# Nanobody variants against an Edwardsiella YhcH/YjgK/YiaL family protein

The target was a YhcH/YjgK/YiaL family protein from Edwardsiella.

Target sequence: MILGHLDDLTQRGDLPNPIRRALQRALEAGAAHLENGTHPIDGEQLYMNVMTLTPLGAEEKLGEIHRDYLDIQLVLQGEERIDFAMAGQARECQPYQQEGDYQLCAAMMQPQRLIMTPGMFAVFLPGEPHKPGCISRTSDPIRKVVVKLHRDCLKEEK

Starting nanobody, numbered sequentially along its chain: QWQLVESGGGLVQAGGSLRLSCTASGFDIRLYIMGWYRQTAGNEREWVAFITIRDTTNYADSVKGRFTISRDNAKNTVYLQMNSLKPEDTAVYYCATSRDHWLSRISGVDYWGQGTPVTVSS

Here is the predicted structure of the unmutated complex.
Amino acid sequence: MILGHLDDLTQRGDLPNPIRRALQRALEAGAAHLENGTHPIDGEQLYMNVMTLTPLGAEEKLGEIHRDYLDIQLVLQGEERIDFAMAGQARECQPYQQEGDYQLCAAMMQPQRLIMTPGMFAVFLPGEPHKPGCISRTSDPIRKVVVKLHRDCLKEEK
Amino acid sequence: QWQLVESGGGLVQAGGSLRLSCTASGFDIRLYIMGWYRQTAGNEREWVAFITIRDTTNYADSVKGRFTISRDNAKNTVYLQMNSLKPEDTAVYYCATSRDHWLSRISGVDYWGQGTPVTVSS
């Protein structure tokens, strides 16, 4: 898991270049202004989901794990709680759903909590359980973008 | 494969009641937020109600106090009880869910039923 802010995006030495470029390309494609929905950026290798959602209590949601894609979750408006855990810490998991690249989990061992505000982004690698869309302080609407980068794109540069 | 099948639509007089059903197959509705949407001719589908995995319910302002969403997990079925029906409620009603397990707006829906028409006459 990598936590950052758009203000530091170009200057961070610890952010892998494929991830930095993926987020930059999403912003250049108009992520902040696009309609809600799925927007391709580079075939199946890179796309984004633009959304406005009403957060729910964390107990009303399941966590999720991906296998083929990593998430770059960017908050544009509002305040979002994201619960997460280390790889291997998901519990009470359902079967993997290949079509959507996800596995739902009802619990996490040693959960951690992020409070996301506008301009913050969080990167969840394949295998890292996370539960986005949770209430932090209010149920006010959240506008966010989830950039999906295929894991094979990390192998192209190191 | 995932399927959603709506039933219970029909013709009803204003002030009447109707109960819609949506039976799911291929997945367990206990794990997903389930919703009802409706569509009039020439318009986009509008959200009506959703029910969470903890049975918390939420409604569009236009139906609050008149409509009730519920579910029977043993039958893998979601219901919409529609009371005090108005001609403005005339629409095709759709059961819906998302594989991302969140339905607050039409843009979050991945999967729709076939729809069941409801006509409310004056």
């Amino acid at each position: 898991m990598i936590l950052g802010h758009l203000d530091d995006l170009t200057q961070r030495g610890d952010l892998p270049n494929p991830i930095r470029r993926a987020l930059q390309r999403a912003l250049e494609a108009g992520a902040a202004h696009l309609e809600n929905g799925t927007h391709p950026i580079d075939g199946e290798q890179l796309y984004m989901n633009v959304m406005t959602l009403t957060p729910l209590g964390a107990e009303e949601k399941l966590g999720e794990i991906h296998r083929d894609y990593l998430d770059i979750q960017l908050v544009l408006q509002g305040e979002e709680r994201i619960d997460f855990a280390m790889a291997g810490q998901a519990r009470e998991c359902q079967p993997y759903q290949q079509e959507g690249d996800y596995q739902l989990c009802a619990a996490m061992m040693q959960p951690q909590r992020l409070i996301m505000t506008p301009g913050m982004f969080a990167v969840f690698l394949p295998g890292e359980p996370h539960k986005p869309g949770c209430i932090s302080r209010t149920s006010d609407p959240i506008r966010k973008v989830v950039v999906k980068l295929h894991r094979d794109c990390l192998k192209e540069e190191k | 494969q995932w399927q959603l099948v709506e039933s219970g639509g029909g013709l009803v007089q204003a002030g009447g009641s109707l109960r819609l059903s949506c039976t799911a197959s291929g997945f367990d509705i206990r794990l997903y937020i389930m919703g009802w949407y409706r569509q009039t001719a020439g318009n986009e589908r509008e959200w009506v109600a959703f029910i969470t995995i903890r049975d918390t319910t939420n409604y569009a302002d236009s139906v609050k106090g008149r409509f009730t969403i519920s579910r029977d997990n043993a039958k893998n079925t979601v219901y919409l009880q529609m009371n005090s029906l108005k001609p403005e409620d005339t629409a095709v009603y759709y059961c819906a869910t998302s594989r991302d397990h969140w339905l607050s707006r039409i843009s979050g829906v991945d999967y729709w039923g076939q729809g069941t028409p409801v006509t409310v006459s004056s």

All structures here were predicted, and all changes in binding were computed rather than measured.

1. The first mutant, p.Ile53Lys + p.Arg54Asp in the binder's CDR2, was strongly disfavored by the calculation. Ile53 had rested against target Glu60, Lys61 and Leu62, while Arg54 had hydrogen-bonded with target Glu59 and Glu60. The mutant could not be placed reliably. Lost hydrophobic contact and an acid beside two glutamates were both plausible causes, and the starting design remained the running best.

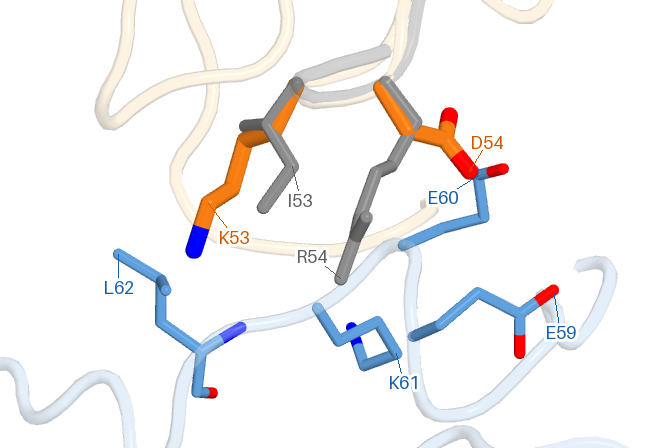
The p.Ile53Lys + p.Arg54Asp mutant laid onto the earlier pose, with old side chains gray, new ones orange, and target Glu59, Glu60, Lys61 and Leu62 blue. Throughout, dashed lines are the polar contacts of just the one model drawn; the discussion ignores those that don't recur across predictions.

2. In CDR3, p.Trp102Ser was strongly favored and became the running best. The tryptophan had only grazed target Leu53 and Lys61, whereas serine hydrogen-bonded to the backbone of target Thr52. Contacts appeared elsewhere too, including a backbone-to-backbone hydrogen bond between binder Ile53 and target Glu60. Removing a bulky ring probably let the loops settle closer.

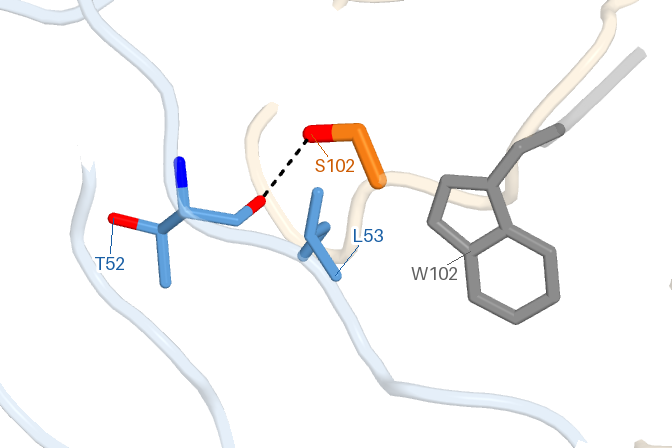
The p.Trp102Ser change beside target Thr52 and Leu53, with the old binder laid onto the new pose.

3. Back in CDR2, the calculation strongly disfavored p.Arg54Tyr. Arginine had lain along target Glu59 and Glu60, and with tyrosine no dependable arrangement emerged. This acidic patch seemed to prefer a flexible, positive partner, a reading also consistent with the first mutant.

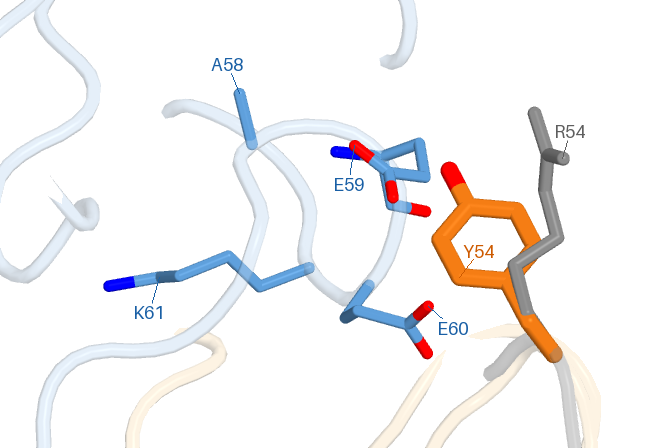
The p.Arg54Tyr mutant laid onto the earlier pose, near target Glu59 and Glu60.

4. The CDR3 pair p.Ser104Asp + p.Arg105His was favored, and both changes were carried forward. Ser104 had hydrogen-bonded to target Asn36; aspartate bonded to target Thr54 instead. Arg105 had lacked a steady partner, but histidine lay against target Thr52 and Leu53 and also bonded to Thr54. Other contacts came and went, with binder Ser102 now bonding to the backbone of target Thr54. The polar network around that threonine may have explained the gain, though neither change could be credited alone.

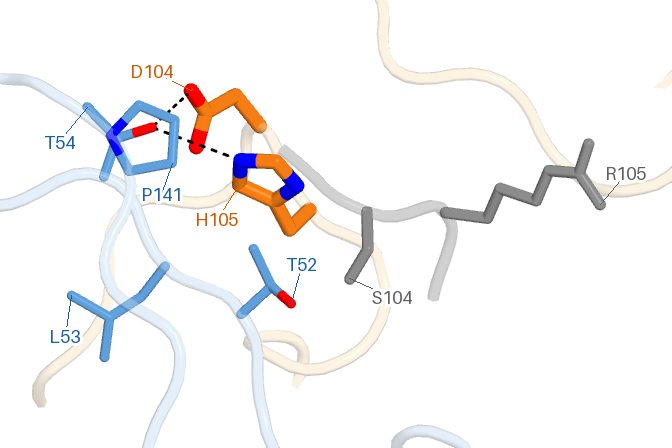
The p.Ser104Asp + p.Arg105His pair near target Thr52, Leu53 and Thr54, with the old binder laid onto the new pose.

5. Next, p.Ile53Asn in CDR2 was disfavored. Isoleucine had packed against target Glu60, Lys61 and Leu62 and shared a backbone hydrogen bond with Glu60. Asparagine merely brushed Glu60 and Leu62, suggesting that a polar amide was a poor substitute for branched hydrocarbon here.

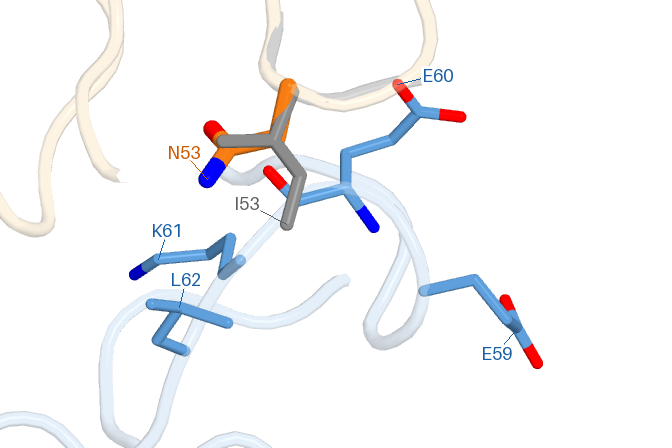
The p.Ile53Asn change beside target Glu60, Lys61 and Leu62.

6. The calculation was indifferent to p.Leu31Val + p.Arg99Ser, in CDR1 and CDR3, so the running best stood. Valine kept leucine's contacts with target Leu62 and Gln94. Serine still touched target Tyr102 and Leu104 but gave up arginine's salt bridge to target Glu64. That bridge appeared dispensable, unless the two changes offset each other.

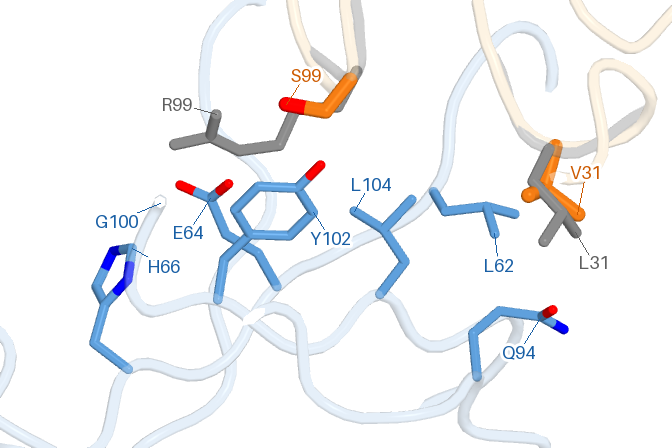
The p.Leu31Val + p.Arg99Ser pair among target Leu62, Glu64, Gln94, Tyr102 and Leu104.

7. Another pair in those loops, p.Tyr32Trp + p.Asp104Thr, was heavily disfavored. Tryptophan lay against target Tyr102 and Leu104 but lacked tyrosine's hydrogen bond to the former. Threonine lost aspartate's bond to target Thr54 and found no lasting replacement. Binder Ile53 also lost its backbone bond to target Glu60. The missing hydrogen bonds probably mattered, but the cost could not be divided between the changes.

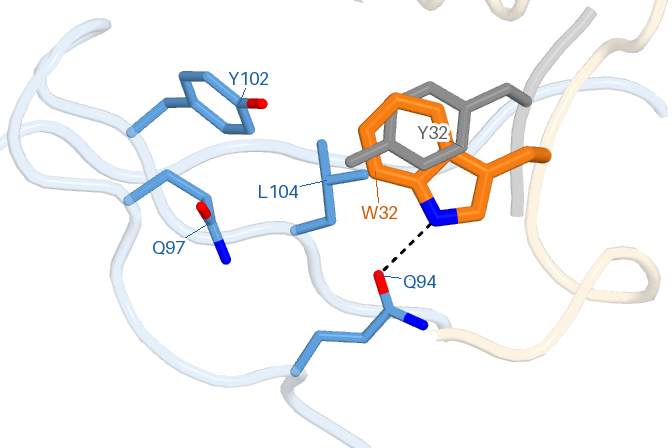
The p.Tyr32Trp change near target Gln94, Gln97, Tyr102 and Leu104.

8. In CDR2, p.Thr52Arg was sharply disfavored. The binder's threonine had sat against target Glu60 and hydrogen-bonded to it, while the arginine mutant yielded no trustworthy complex. Although its charge complemented the glutamate, arginine was probably too long for so close a contact.

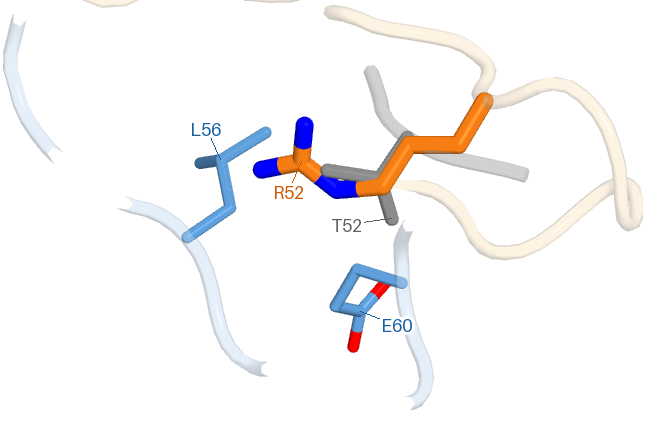
The binder's p.Thr52Arg change beside target Leu56 and Glu60.

9. The calculation favored p.Asp100Leu in CDR3, making it the running best. Aspartate had held a negative charge close to target Glu64. Leucine kept the backbone hydrogen bond to target Lys61 and added packing against target Glu64 and Pro132, while binder Ser107 gained a hydrogen bond to target Asn36. Relief of charge repulsion was a likely explanation, perhaps helped by the packing.

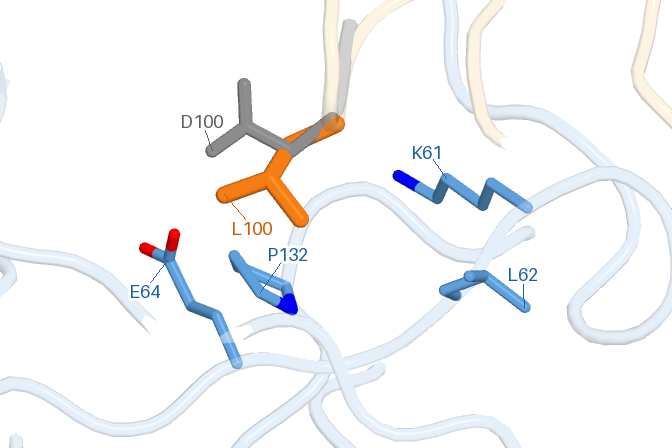
The p.Asp100Leu change among target Lys61, Glu64 and Pro132.

10. Further along CDR3, p.Ser102Gln was strongly disfavored. Serine had nestled against target Thr54 and Leu56, bonding to the Thr54 backbone; glutamine only skimmed target Met51, Thr52 and Leu53. Binder Asp104 and Ser107 lost their respective bonds to target Thr54 and Asn36, as though the longer side chain had displaced the loop.

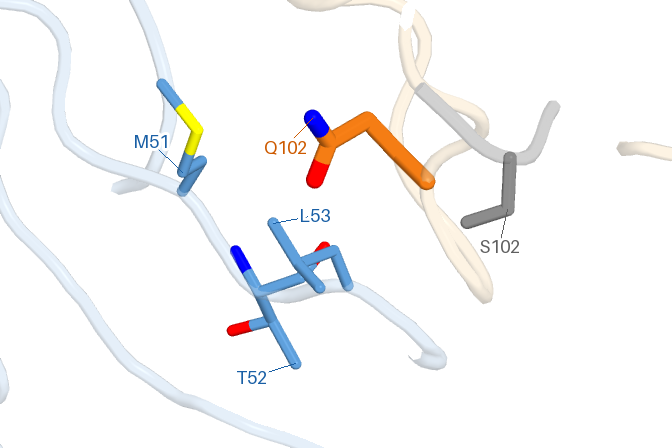
The p.Ser102Gln change near target Met51, Thr52 and Leu53, with the old binder laid onto the new pose.

11. The CDR3 mutant p.Ser107Ile was disfavored by a wide margin. Serine had touched target Met51 and hydrogen-bonded to target Asn36 and the backbone of target Thr52. Isoleucine lay against target Gly37 and Met51 but had no hydroxyl to offer. Hydrophobic contact apparently could not replace those polar links.

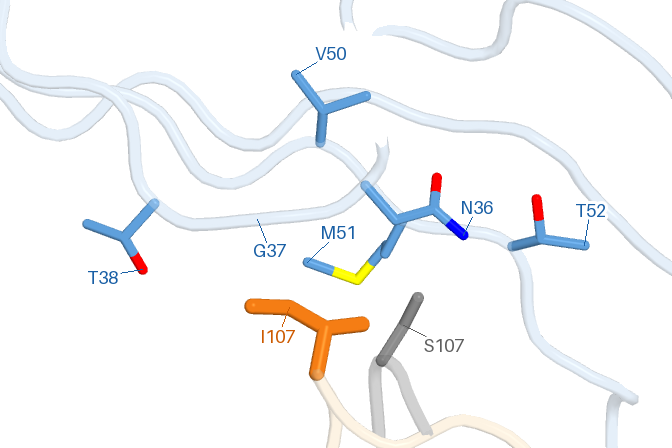
The p.Ser107Ile change near target Asn36, Gly37, Met51 and Thr52.

12. With p.Ser102Asp in CDR3, the binder was strongly disfavored. Aspartate lost serine's bond to the backbone of target Thr54 and scarcely reached that residue or target Leu53. Binder Ser107 also lost its bonds to target Asn36 and Thr52. Together with tryptophan and glutamine, this suggested that the site suited a small, neutral hydroxyl side chain.

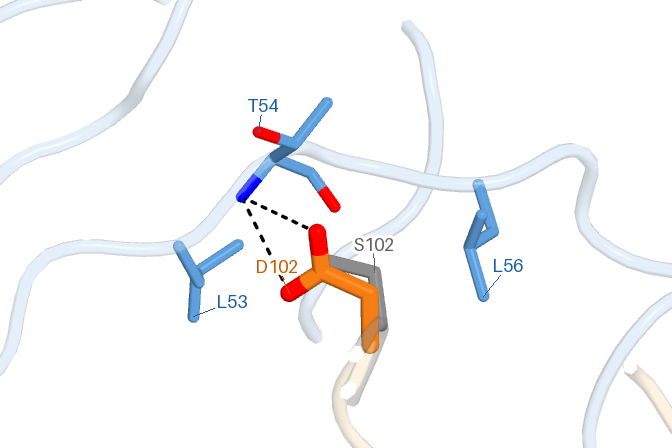
The p.Ser102Asp change beside target Leu53, Thr54 and Leu56.

13. The calculation disfavored p.Ser107Tyr in CDR3. Like isoleucine, tyrosine touched target Gly37 and Met51 without serine's hydrogen bonds; its hydroxyl presumably sat too far from the binder's backbone. Since it cost less than the smaller isoleucine, bulk alone did not explain this position.

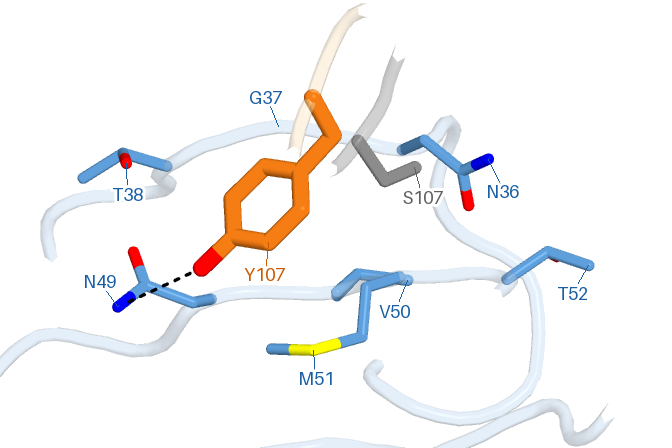
The p.Ser107Tyr change near target Asn36, Gly37, Met51 and Thr52.

14. The CDR3 pair p.Leu100Asn + p.His105Tyr came out about level and was not kept. Asparagine preserved the backbone bond to target Lys61 and traded leucine's packing for a hydrogen bond to target Glu64. Tyrosine extended histidine's contact with target Thr52 to target Leu53 and Pro141. Avoiding negative charge at binder position 100 may have mattered more than hydrophobicity, although compensation between the changes remained possible.

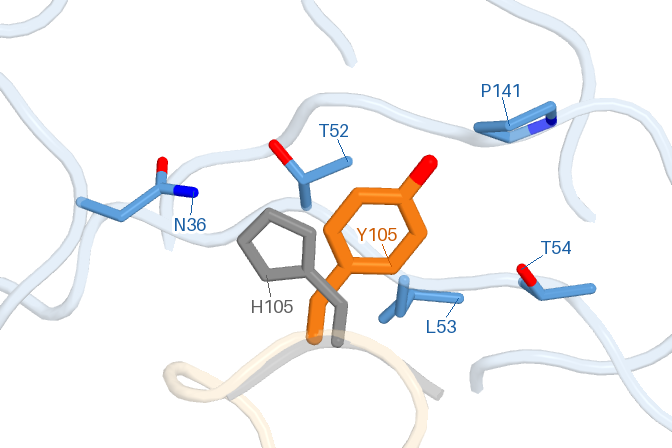
The p.His105Tyr change near target Thr52, Leu53, Thr54 and Pro141.

15. Also in CDR3, p.Arg99Lys was neither favored nor disfavored, and arginine stayed. Lysine retained the salt bridge to target Glu64 and the contact with target Tyr102, but not that with target Leu104. As the earlier serine had suggested, this position seemed tolerant.

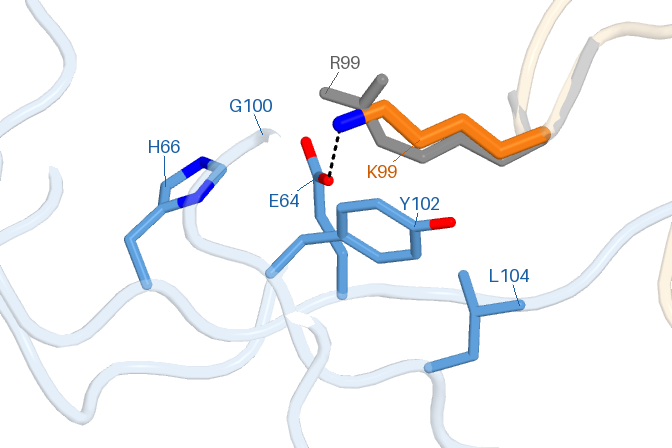
The p.Arg99Lys change among target Glu64, Tyr102 and Leu104.

16. Spanning CDR2 and CDR3, p.Ile53Pro + p.Ser107Arg was heavily disfavored. Proline, which has no backbone amide hydrogen, lost isoleucine's backbone bond to target Glu60 and nearly all its packing. Arginine leaned on target Asn36 and Gly37 without serine's hydrogen bonds. Both positions had been sensitive individually, so either change could have contributed.

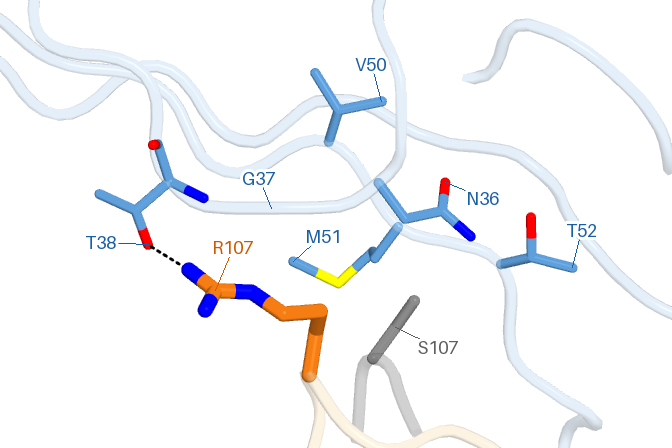
The p.Ser107Arg change near target Asn36, Gly37 and Met51.

17. In CDR2, p.Thr56Asn made little difference to the calculation and was not retained. Asparagine hydrogen-bonded to target Glu60 as threonine had, so either neutral donor seemed adequate. Binder Ser107 lost its bond to target Asn36 without evident cost, hinting that its bond to the target backbone mattered more.

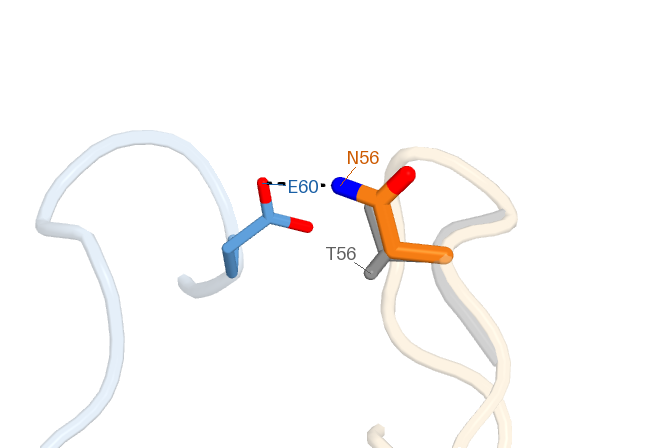
The p.Thr56Asn change beside target Glu60.

18. The CDR2 mutant p.Ile53Tyr was disfavored by the calculation. Tyrosine still covered target Glu60, Lys61 and Leu62, but the backbone bond to Glu60 disappeared, and binder Arg54 lost contact with target Glu59. The larger ring may have nudged the loop out of place.

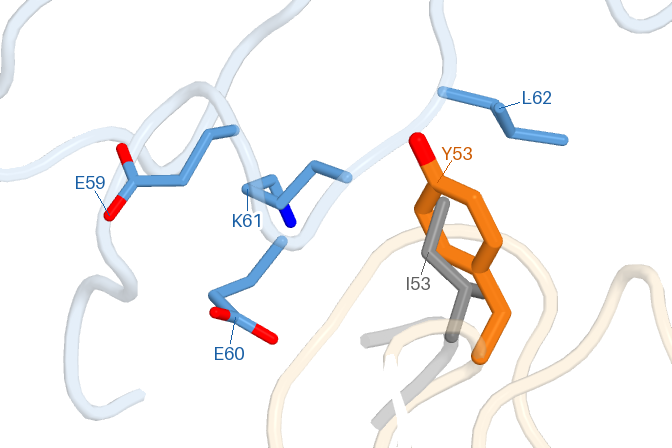
The p.Ile53Tyr change beside target Glu59, Glu60, Lys61 and Leu62.

The best design overall was the ninth mutant, carrying p.Asp100Leu + p.Trp102Ser + p.Ser104Asp + p.Arg105His, all in CDR3. The calculation strongly favored it over the start, and its interface was predicted with confidence.

Final sequence: QWQLVESGGGLVQAGGSLRLSCTASGFDIRLYIMGWYRQTAGNEREWVAFITIRDTTNYADSVKGRFTISRDNAKNTVYLQMNSLKPEDTAVYYCATSRLHSLDHISGVDYWGQGTPVTVSS

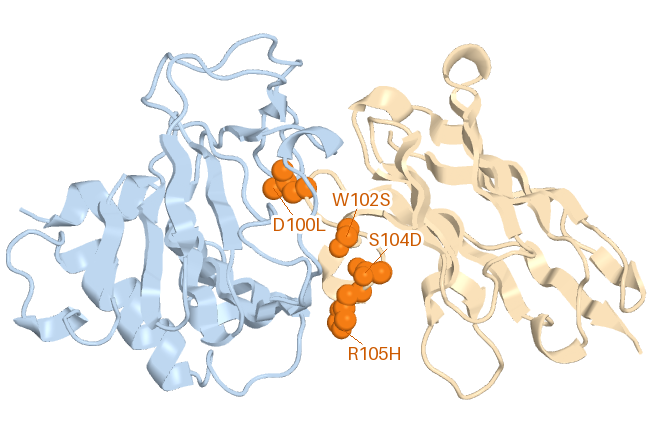
The whole final complex, with the target pale blue, the binder pale orange and the side chains that differ from the start as orange spheres.

Against this target, the predictions favored a CDR3 fitted closely along target Met51 to Thr54. Serines at binder positions 102 and 107 bonded to the target backbone, and every alternative tried fared worse. Binder Asp104 and His105 were favored as a pair, while position 100, beside target Glu64, did better with an uncharged residue such as leucine.

In CDR2, the predictions favored a compact hydrogen-bonding residue at 52, a branched hydrophobic one at 53 and arginine at 54, all gathered around target Glu60. Binder Tyr32 supplied a hydrogen bond to target Tyr102, though its value was never isolated. Binder positions 56 and 99 tolerated conservative changes, and 31 and 105 appeared flexible in paired mutants. What the predictions argued against was enlarging binder positions 52, 102 or 107, replacing Ile53 or Arg54, and placing acids beside the target's glutamates.